Engineer: The target is toxin YoeB from Candidatus Uhrbacteria bacterium.

Target sequence: MPPEILRITEKKHIIPYLEARQLMQQYEKVKAQLLSGDTFRTSFKELNPQNSGIWSFRINKQFRAHSIFNGNTLRVYKIDNHQ

Starting nanobody, numbered sequentially along the chain: QVQLVESGGGLVQAGGSLRLSCTASGRTDNIDQLAWFRQAPGKERDRVSAIAWSGGGTWYHDSVKGRFTISRDNAKNTVYLQMNSLKPEDTAVYYCAAYDTDGPGPYGITIYWGQGTQVTVSS

Folding the sequences together gives this model.
């Protein structure tokens, strides 16, 4: 079970990356869903290695965010583009 | 490109204390957090505690909350795990791990591991 998500933060390059691709509205919607506890609609899942605190969630059909927990803060470090 | 050296493991009686250290060297500018893991014989490696490399965020597994304290000395590039009120079930090899969020690994992250340090808690 993941920790409760109380805050979501982004590494410096994340917001510019999303803005350049016109993803900010979709991303903000997904963040709100995560903060409300919706792990299903966001496809929130732990990545390997197991128990490492590395999680991904879906922004849309093409893009996912990769993130790590620090306490109850989920820190987004990469946006992955499904080719 | 990050080397981690752990120290401070040993044998201690139940109720005792140990302090583990993990010193990072090499290319540390992309390290997002440092974590302690432990692995007992025949068990999976589990994350015990973590600390943000900058800022003040910490995390503890429920099994160690209130007994273990993670801290950082920025001047020494060193992270500590103070382990108090130790129990036999804390017996494990303890590993430090550094999370490099700009590495070439899968999902854009590389985890660098130390060699491990044995902690044995006798009853």

Analyst: All structures and binding changes here are computed predictions, not observations.

Engineer: Does the binder change Gly57Trp + Trp59Leu improve the fit to the target?

Analyst: No, predicted binding worsens. In CDR2, Trp57 lies against target Asn70 and Gly71, but Leu59 loses the old tryptophan's contact with Gly71 and finds no lasting replacement. Binder Gln33 also leaves target Ile68.

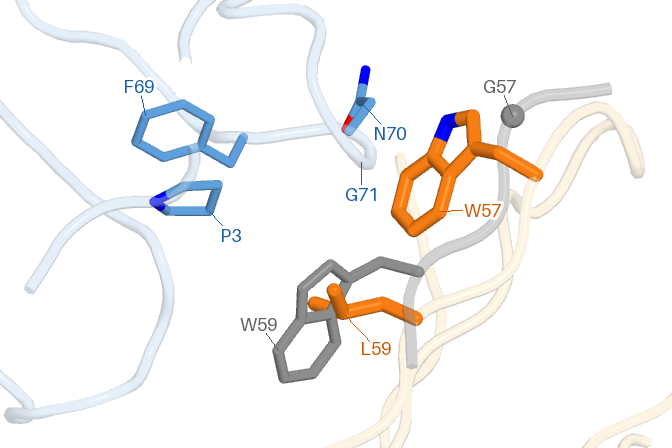
Gly57Trp + Trp59Leu near target Asn70 and Gly71, with old side chains gray, new ones orange and target residues blue. Here and below, any dashes link polar atoms that lie close in one sampled model; some don't hold up in repeat predictions, and the text doesn't count them.

Engineer: Does Asp32Leu + Ile109Leu help or hurt?

Analyst: It hurts badly in the prediction, leaving no reliable bound arrangement. Leucine cannot replace Asp32's salt bridge to target Arg75, a plausible cause, though Ile109's packing against target Ile54 and Tyr77 may suffer too.

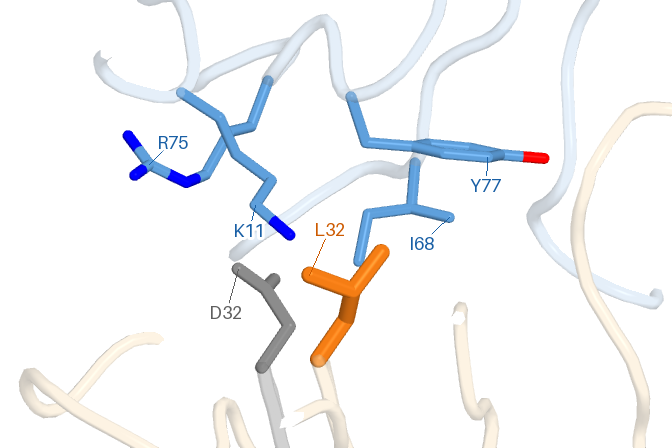
Asp32Leu near target Ile68 and Arg75.

Engineer: Should I expect Thr58Gln + Ile111Glu to boost binding?

Analyst: No, expect a steep decline. Originally, Thr58's backbone hydrogen-bonds to target Asn70, and Ile111 rests on target Pro49. The new contacts are uncertain, but a charged glutamate probably suits that nonpolar ring poorly.

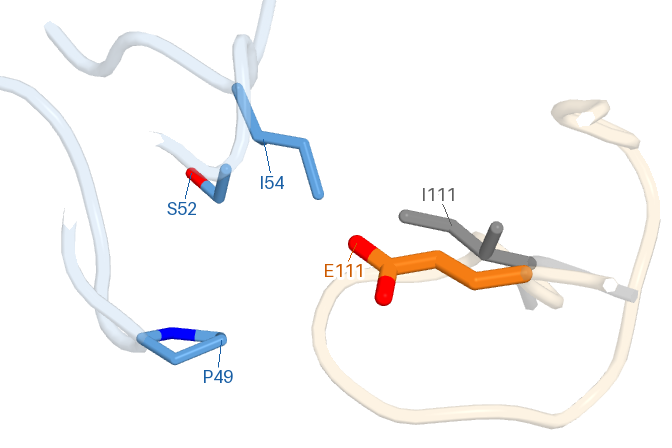
Ile111Glu near target Pro49, Ser52 and Ile54.

Engineer: Does Thr101Gln + Ile109Tyr improve complementarity?

Analyst: No, modelled binding is far worse. Gln101 keeps the hydrogen bond to target Lys11, and Tyr109 adds one to target Asn48's backbone. However, both positions stop packing against target Tyr77, suggesting that covering this ring matters more.

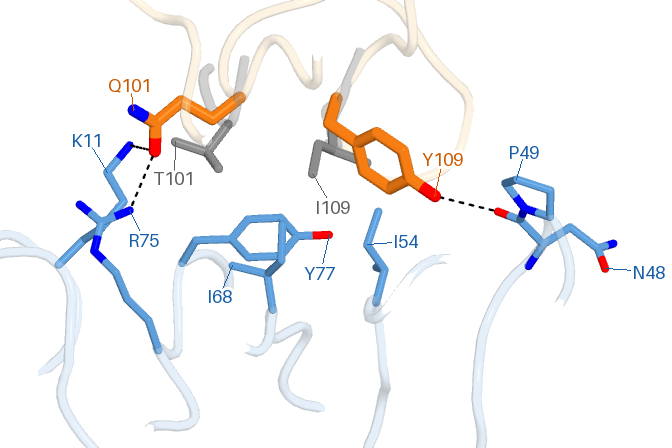
Thr101Gln + Ile109Tyr near target Lys11, Asn48, Ile54 and Tyr77.

Engineer: Does Tyr99Leu + Thr101His help or hurt?

Analyst: It is predicted to hurt greatly, and the binder's placement becomes uncertain. Leucine lacks the hydroxyl that lets Tyr99 bond to target Ser52's backbone, and histidine may fit poorly where Thr101 meets target Lys11 and Tyr77.

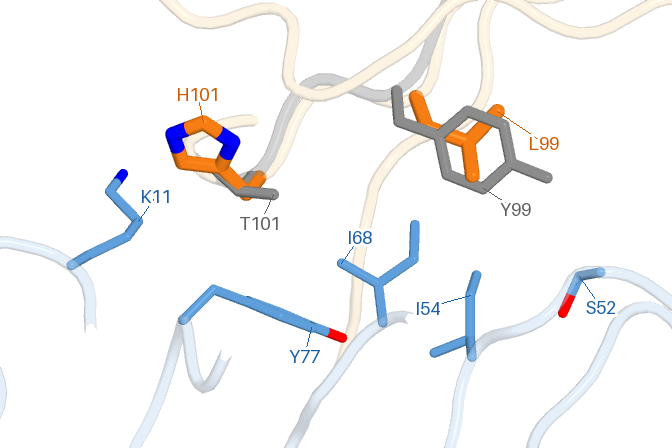
Tyr99Leu + Thr101His near target Lys11, Ser52 and Tyr77.

Engineer: Should I expect a boost from Gly57Asn + Trp59Leu?

Analyst: Yes, a boost is predicted, making this the best design so far. Where glycine only grazes target Asn70, Asn57 packs against it and bonds to its backbone. Leu59 now nestles against target Pro3, Phe69 and Gly71. The first step also has Leu59, so in its company asparagine suits position 57 better than tryptophan.

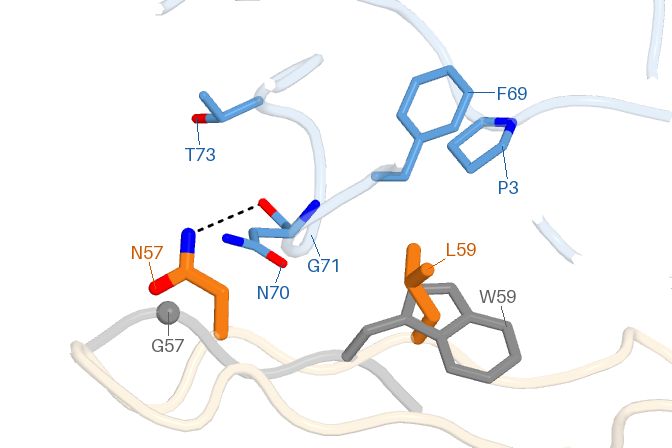
Gly57Asn + Trp59Leu near target Pro3, Phe69, Asn70 and Gly71.

Engineer: Building on that, does Tyr107Thr + Ile109Trp improve the fit?

Analyst: No, predicted binding falls sharply. In CDR3, Thr107 retains tyrosine's contacts, while Trp109 keeps target Ile54 and Tyr77 and adds Pro49. These local contacts don't explain the loss.

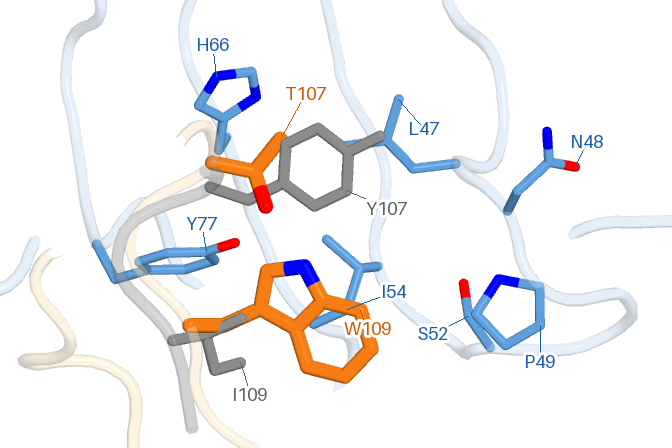
Tyr107Thr + Ile109Trp near target Leu47, Pro49, Ile54 and Tyr77.

Engineer: Does Asn57Asp + Ile109Leu help or hurt?

Analyst: It hurts predicted binding. Leu109 keeps isoleucine's partners and adds target Ile68, but Asp57 abandons target Asn70 for a hydrogen bond to Thr73. Binder Asp102 also loses its salt bridge to target Lys11. Either change could be responsible.

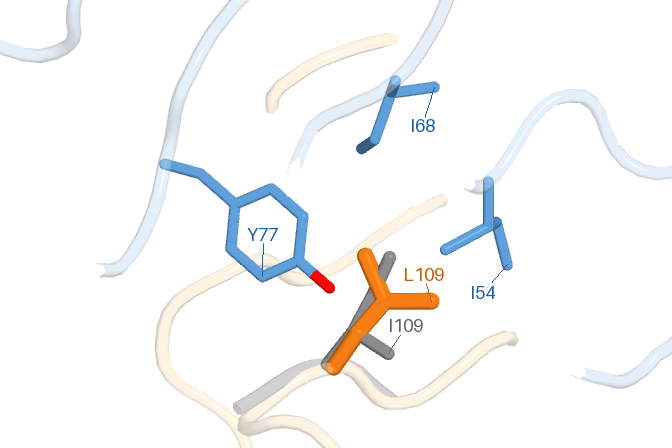
Ile109Leu near target Ile54, Ile68 and Tyr77.

Engineer: Should I expect Asp32Thr + Ile109Leu to strengthen binding?

Analyst: No, expect a large drop, with no dependable structure for the complex. Neutral threonine cannot form a salt bridge with target Arg75. That again suggests the charge matters, though Ile109Leu accompanies both Asp32Leu and Asp32Thr.

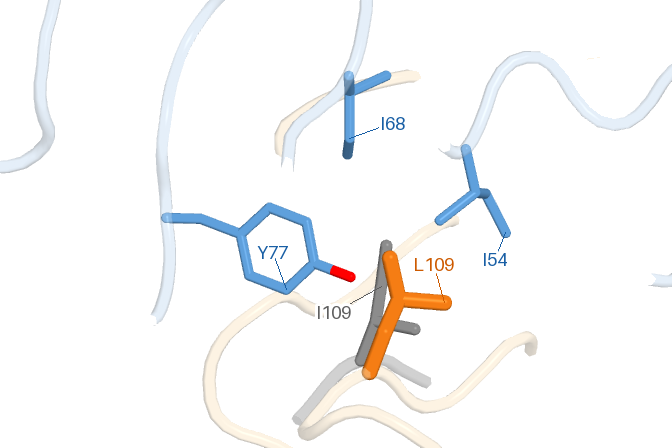
Ile109Leu beside target Ile54, Ile68 and Tyr77.

Engineer: Does Asn57Gly + Tyr107Gly improve complementarity?

Analyst: No, computed binding is much worse. The glycines make backbone hydrogen bonds to target Asn70 and Tyr77, but packing against target Asn70, Leu47 and His66 disappears. Glycine at 107 may also loosen CDR3.

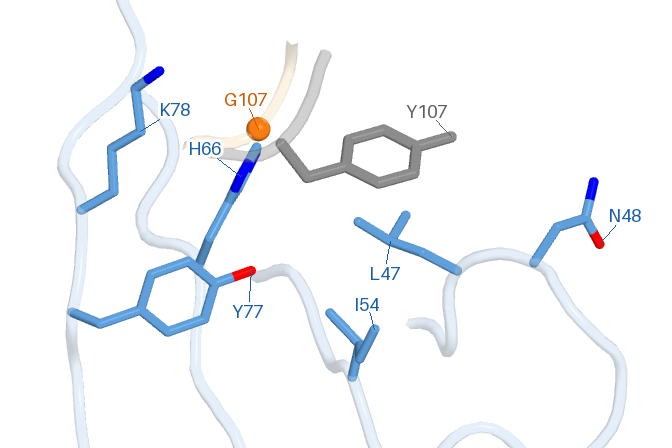
Tyr107Gly near target Leu47, His66 and Tyr77.

Engineer: Does Asp32Gln + Thr58Leu + Tyr107Met help or hurt?

Analyst: It hurts severely in the prediction. Gln32 reduces the salt bridge with target Arg75 to a hydrogen bond, and Met107 keeps target Leu47 but no longer packs against His66. Position 58 still only brushes target Gly71. The lost charge may contribute.

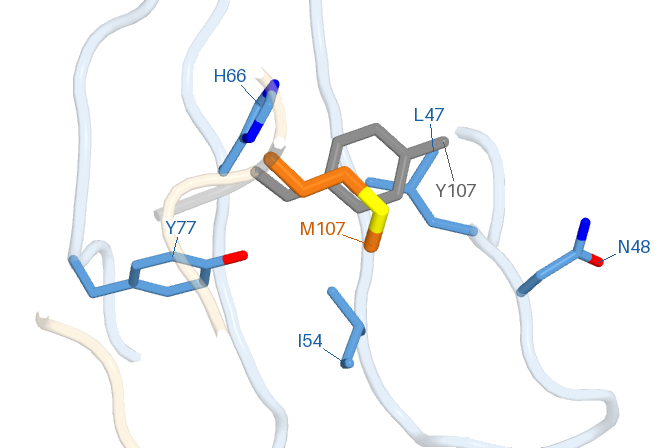
Tyr107Met near target Leu47, His66 and Tyr77.

Engineer: Should I expect Asp32Glu + Asn57Gly + Tyr107Lys to boost binding?

Analyst: Yes, a gain is predicted, and all three carry forward. Glu32 preserves the salt bridge to target Arg75. Lys107 gives up target His66 but stays against Leu47 and bonds to Asn48's backbone, as suits a long chain with a polar tip. Binder Gly105 gains a backbone bond to target Lys78. Together these apparently outweigh Gly57's fainter contact with target Asn70.

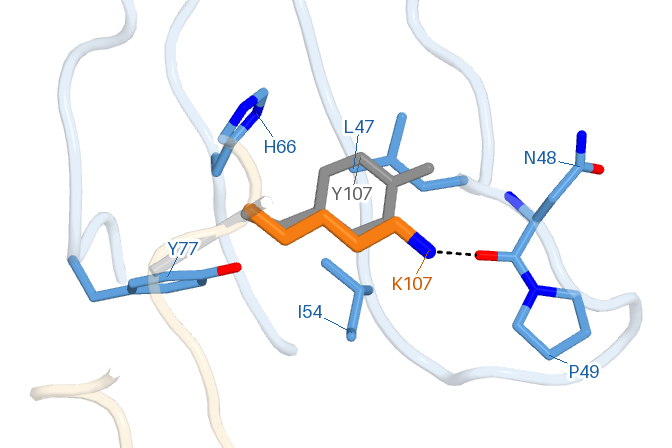
Tyr107Lys near target Leu47, Asn48, His66 and Tyr77.

Engineer: Does Gln33Ser + Pro106Tyr improve the interface?

Analyst: No, predicted binding worsens greatly. Ser33 seems too short for glutamine's hydrogen bonds to target Asn70 and the Phe69 backbone. Tyr106 reaches target His13, Tyr17 and Lys78, but forfeits proline's rigidity and its backbone bond to target His66.

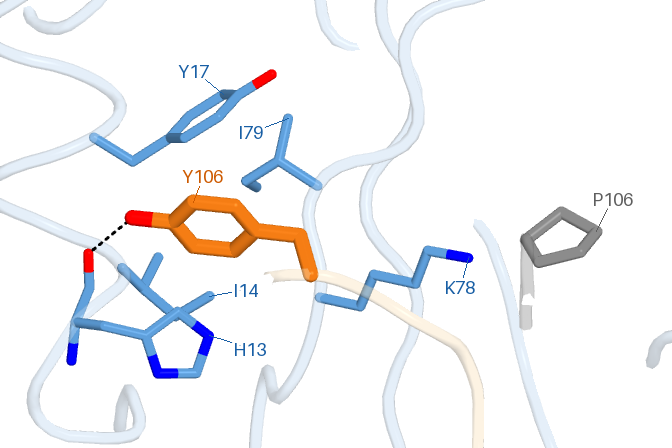
Pro106Tyr near target His13, Tyr17 and Lys78, with the old binder laid onto the new pose.

Engineer: Does Thr58Ser + Asp102Asn + Ile109Asp help or hurt?

Analyst: It is expected to hurt heavily, and no trustworthy binding geometry emerges. Thr58 and Asp102 make only glancing contact beforehand, so the likeliest cause is Asp109 bringing charge to the hydrophobic patch at target Ile54 and Tyr77.

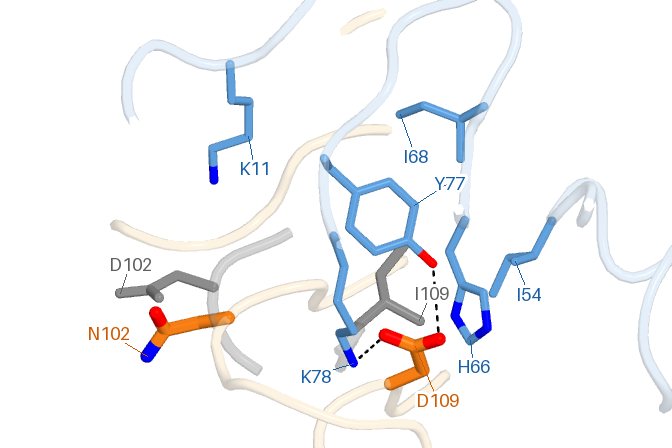
Asp102Asn + Ile109Asp near target Lys11, Ile54 and Tyr77.

Engineer: Should I expect a boost from Asn30Gly + Leu59Trp?

Analyst: Yes, predicted binding improves, and this becomes the best design so far. Direct contacts don't explain it: Gly30 loses a faint touch on target Lys11, and Trp59 merely skims target Pro3 and Asn51 in place of leucine's packing. The benefit may be indirect, since binder Arg47 and Tyr99 gain contacts with the target's Asn51–Ser52 loop.

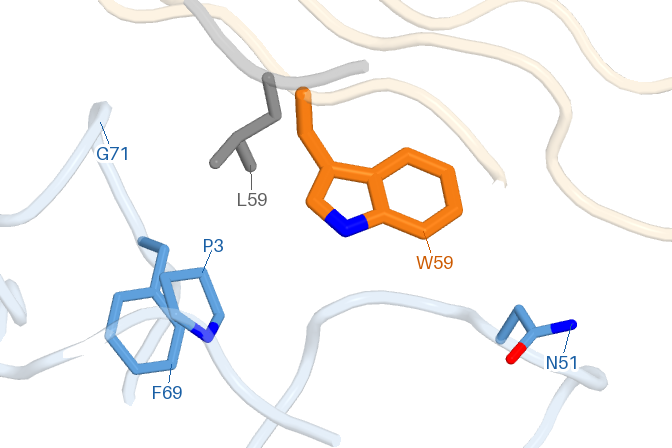
Leu59Trp near target Pro3, Asn51, Phe69 and Gly71.

Engineer: Does Trp59Lys + Pro106Glu + Ile109Leu improve the fit?

Analyst: No, modelled binding is far weaker. Lys59 stays peripheral and Leu109 keeps isoleucine's partners. Position 106 switches its backbone bond from target His66 to Lys78, while binder Gly105 and Lys107 lose theirs to target Lys78 and Tyr77. Proline may be holding this loop in shape.

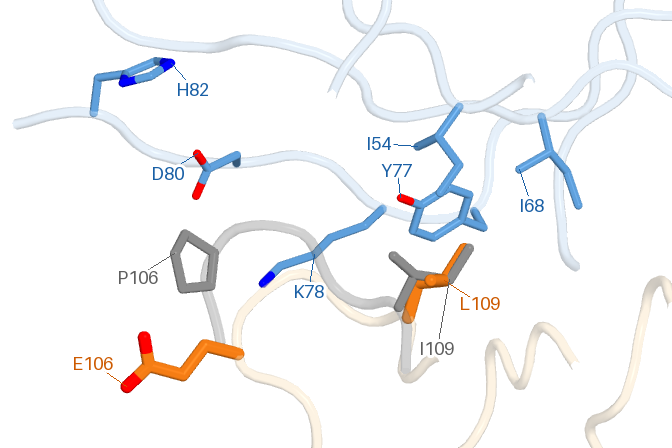
Pro106Glu + Ile109Leu near target Ile54, Tyr77 and Lys78.

Engineer: Which design is best overall?

Analyst: The one carrying Asn30Gly + Asp32Glu + Tyr107Lys, with Gly57 and Trp59 back as they began. It is predicted to bind far better than the start, with a confidently modelled interface.

Final sequence: QVQLVESGGGLVQAGGSLRLSCTASGRTDGIEQLAWFRQAPGKERDRVSAIAWSGGGTWYHDSVKGRFTISRDNAKNTVYLQMNSLKPEDTAVYYCAAYDTDGPGPKGITIYWGQGTQVTVSS

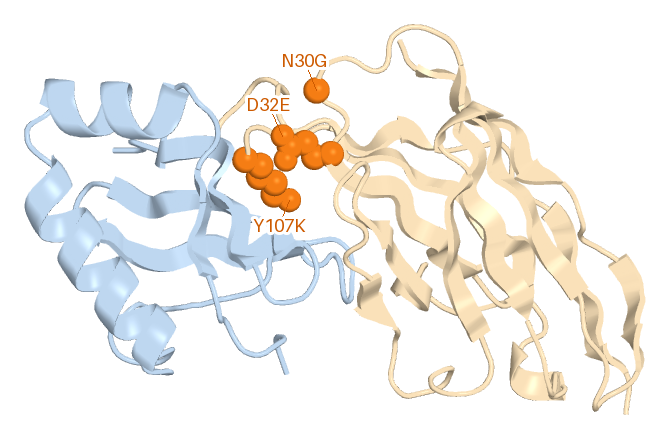
The final complex, with the target pale blue, the binder pale orange and side chains that differ from the start as orange spheres.

Engineer: What does this target want from a binder?

Analyst: The predictions favor an acidic side chain at binder position 32, facing target Arg75, and glutamine at 33, reaching target Phe69's backbone. In CDR3, they favor Ile109 against target Ile54 and Tyr77, nonpolar Ile111 on target Pro49, and compact Thr101 with acidic Asp102 at target Lys11. Binder Tyr99 and framework Asp46 and Arg47 supply hydrogen bonds to the target's Gln50–Ser52 loop.

Binder Gly105, Pro106 and Lys107 use their backbones to hold target Lys78, His66 and Tyr77. Lysine's earlier side-chain contacts are absent from the final model, so its advantage is uncertain.

The predictions argue against neutralizing position 32, shortening Gln33, replacing Pro106, or putting acidic residues at 109 or 111. Every replacement of Ile109 fares worse, even leucine. Because the changes come in groups, these preferences are inferences, and added contacts alone do not ensure better predicted binding.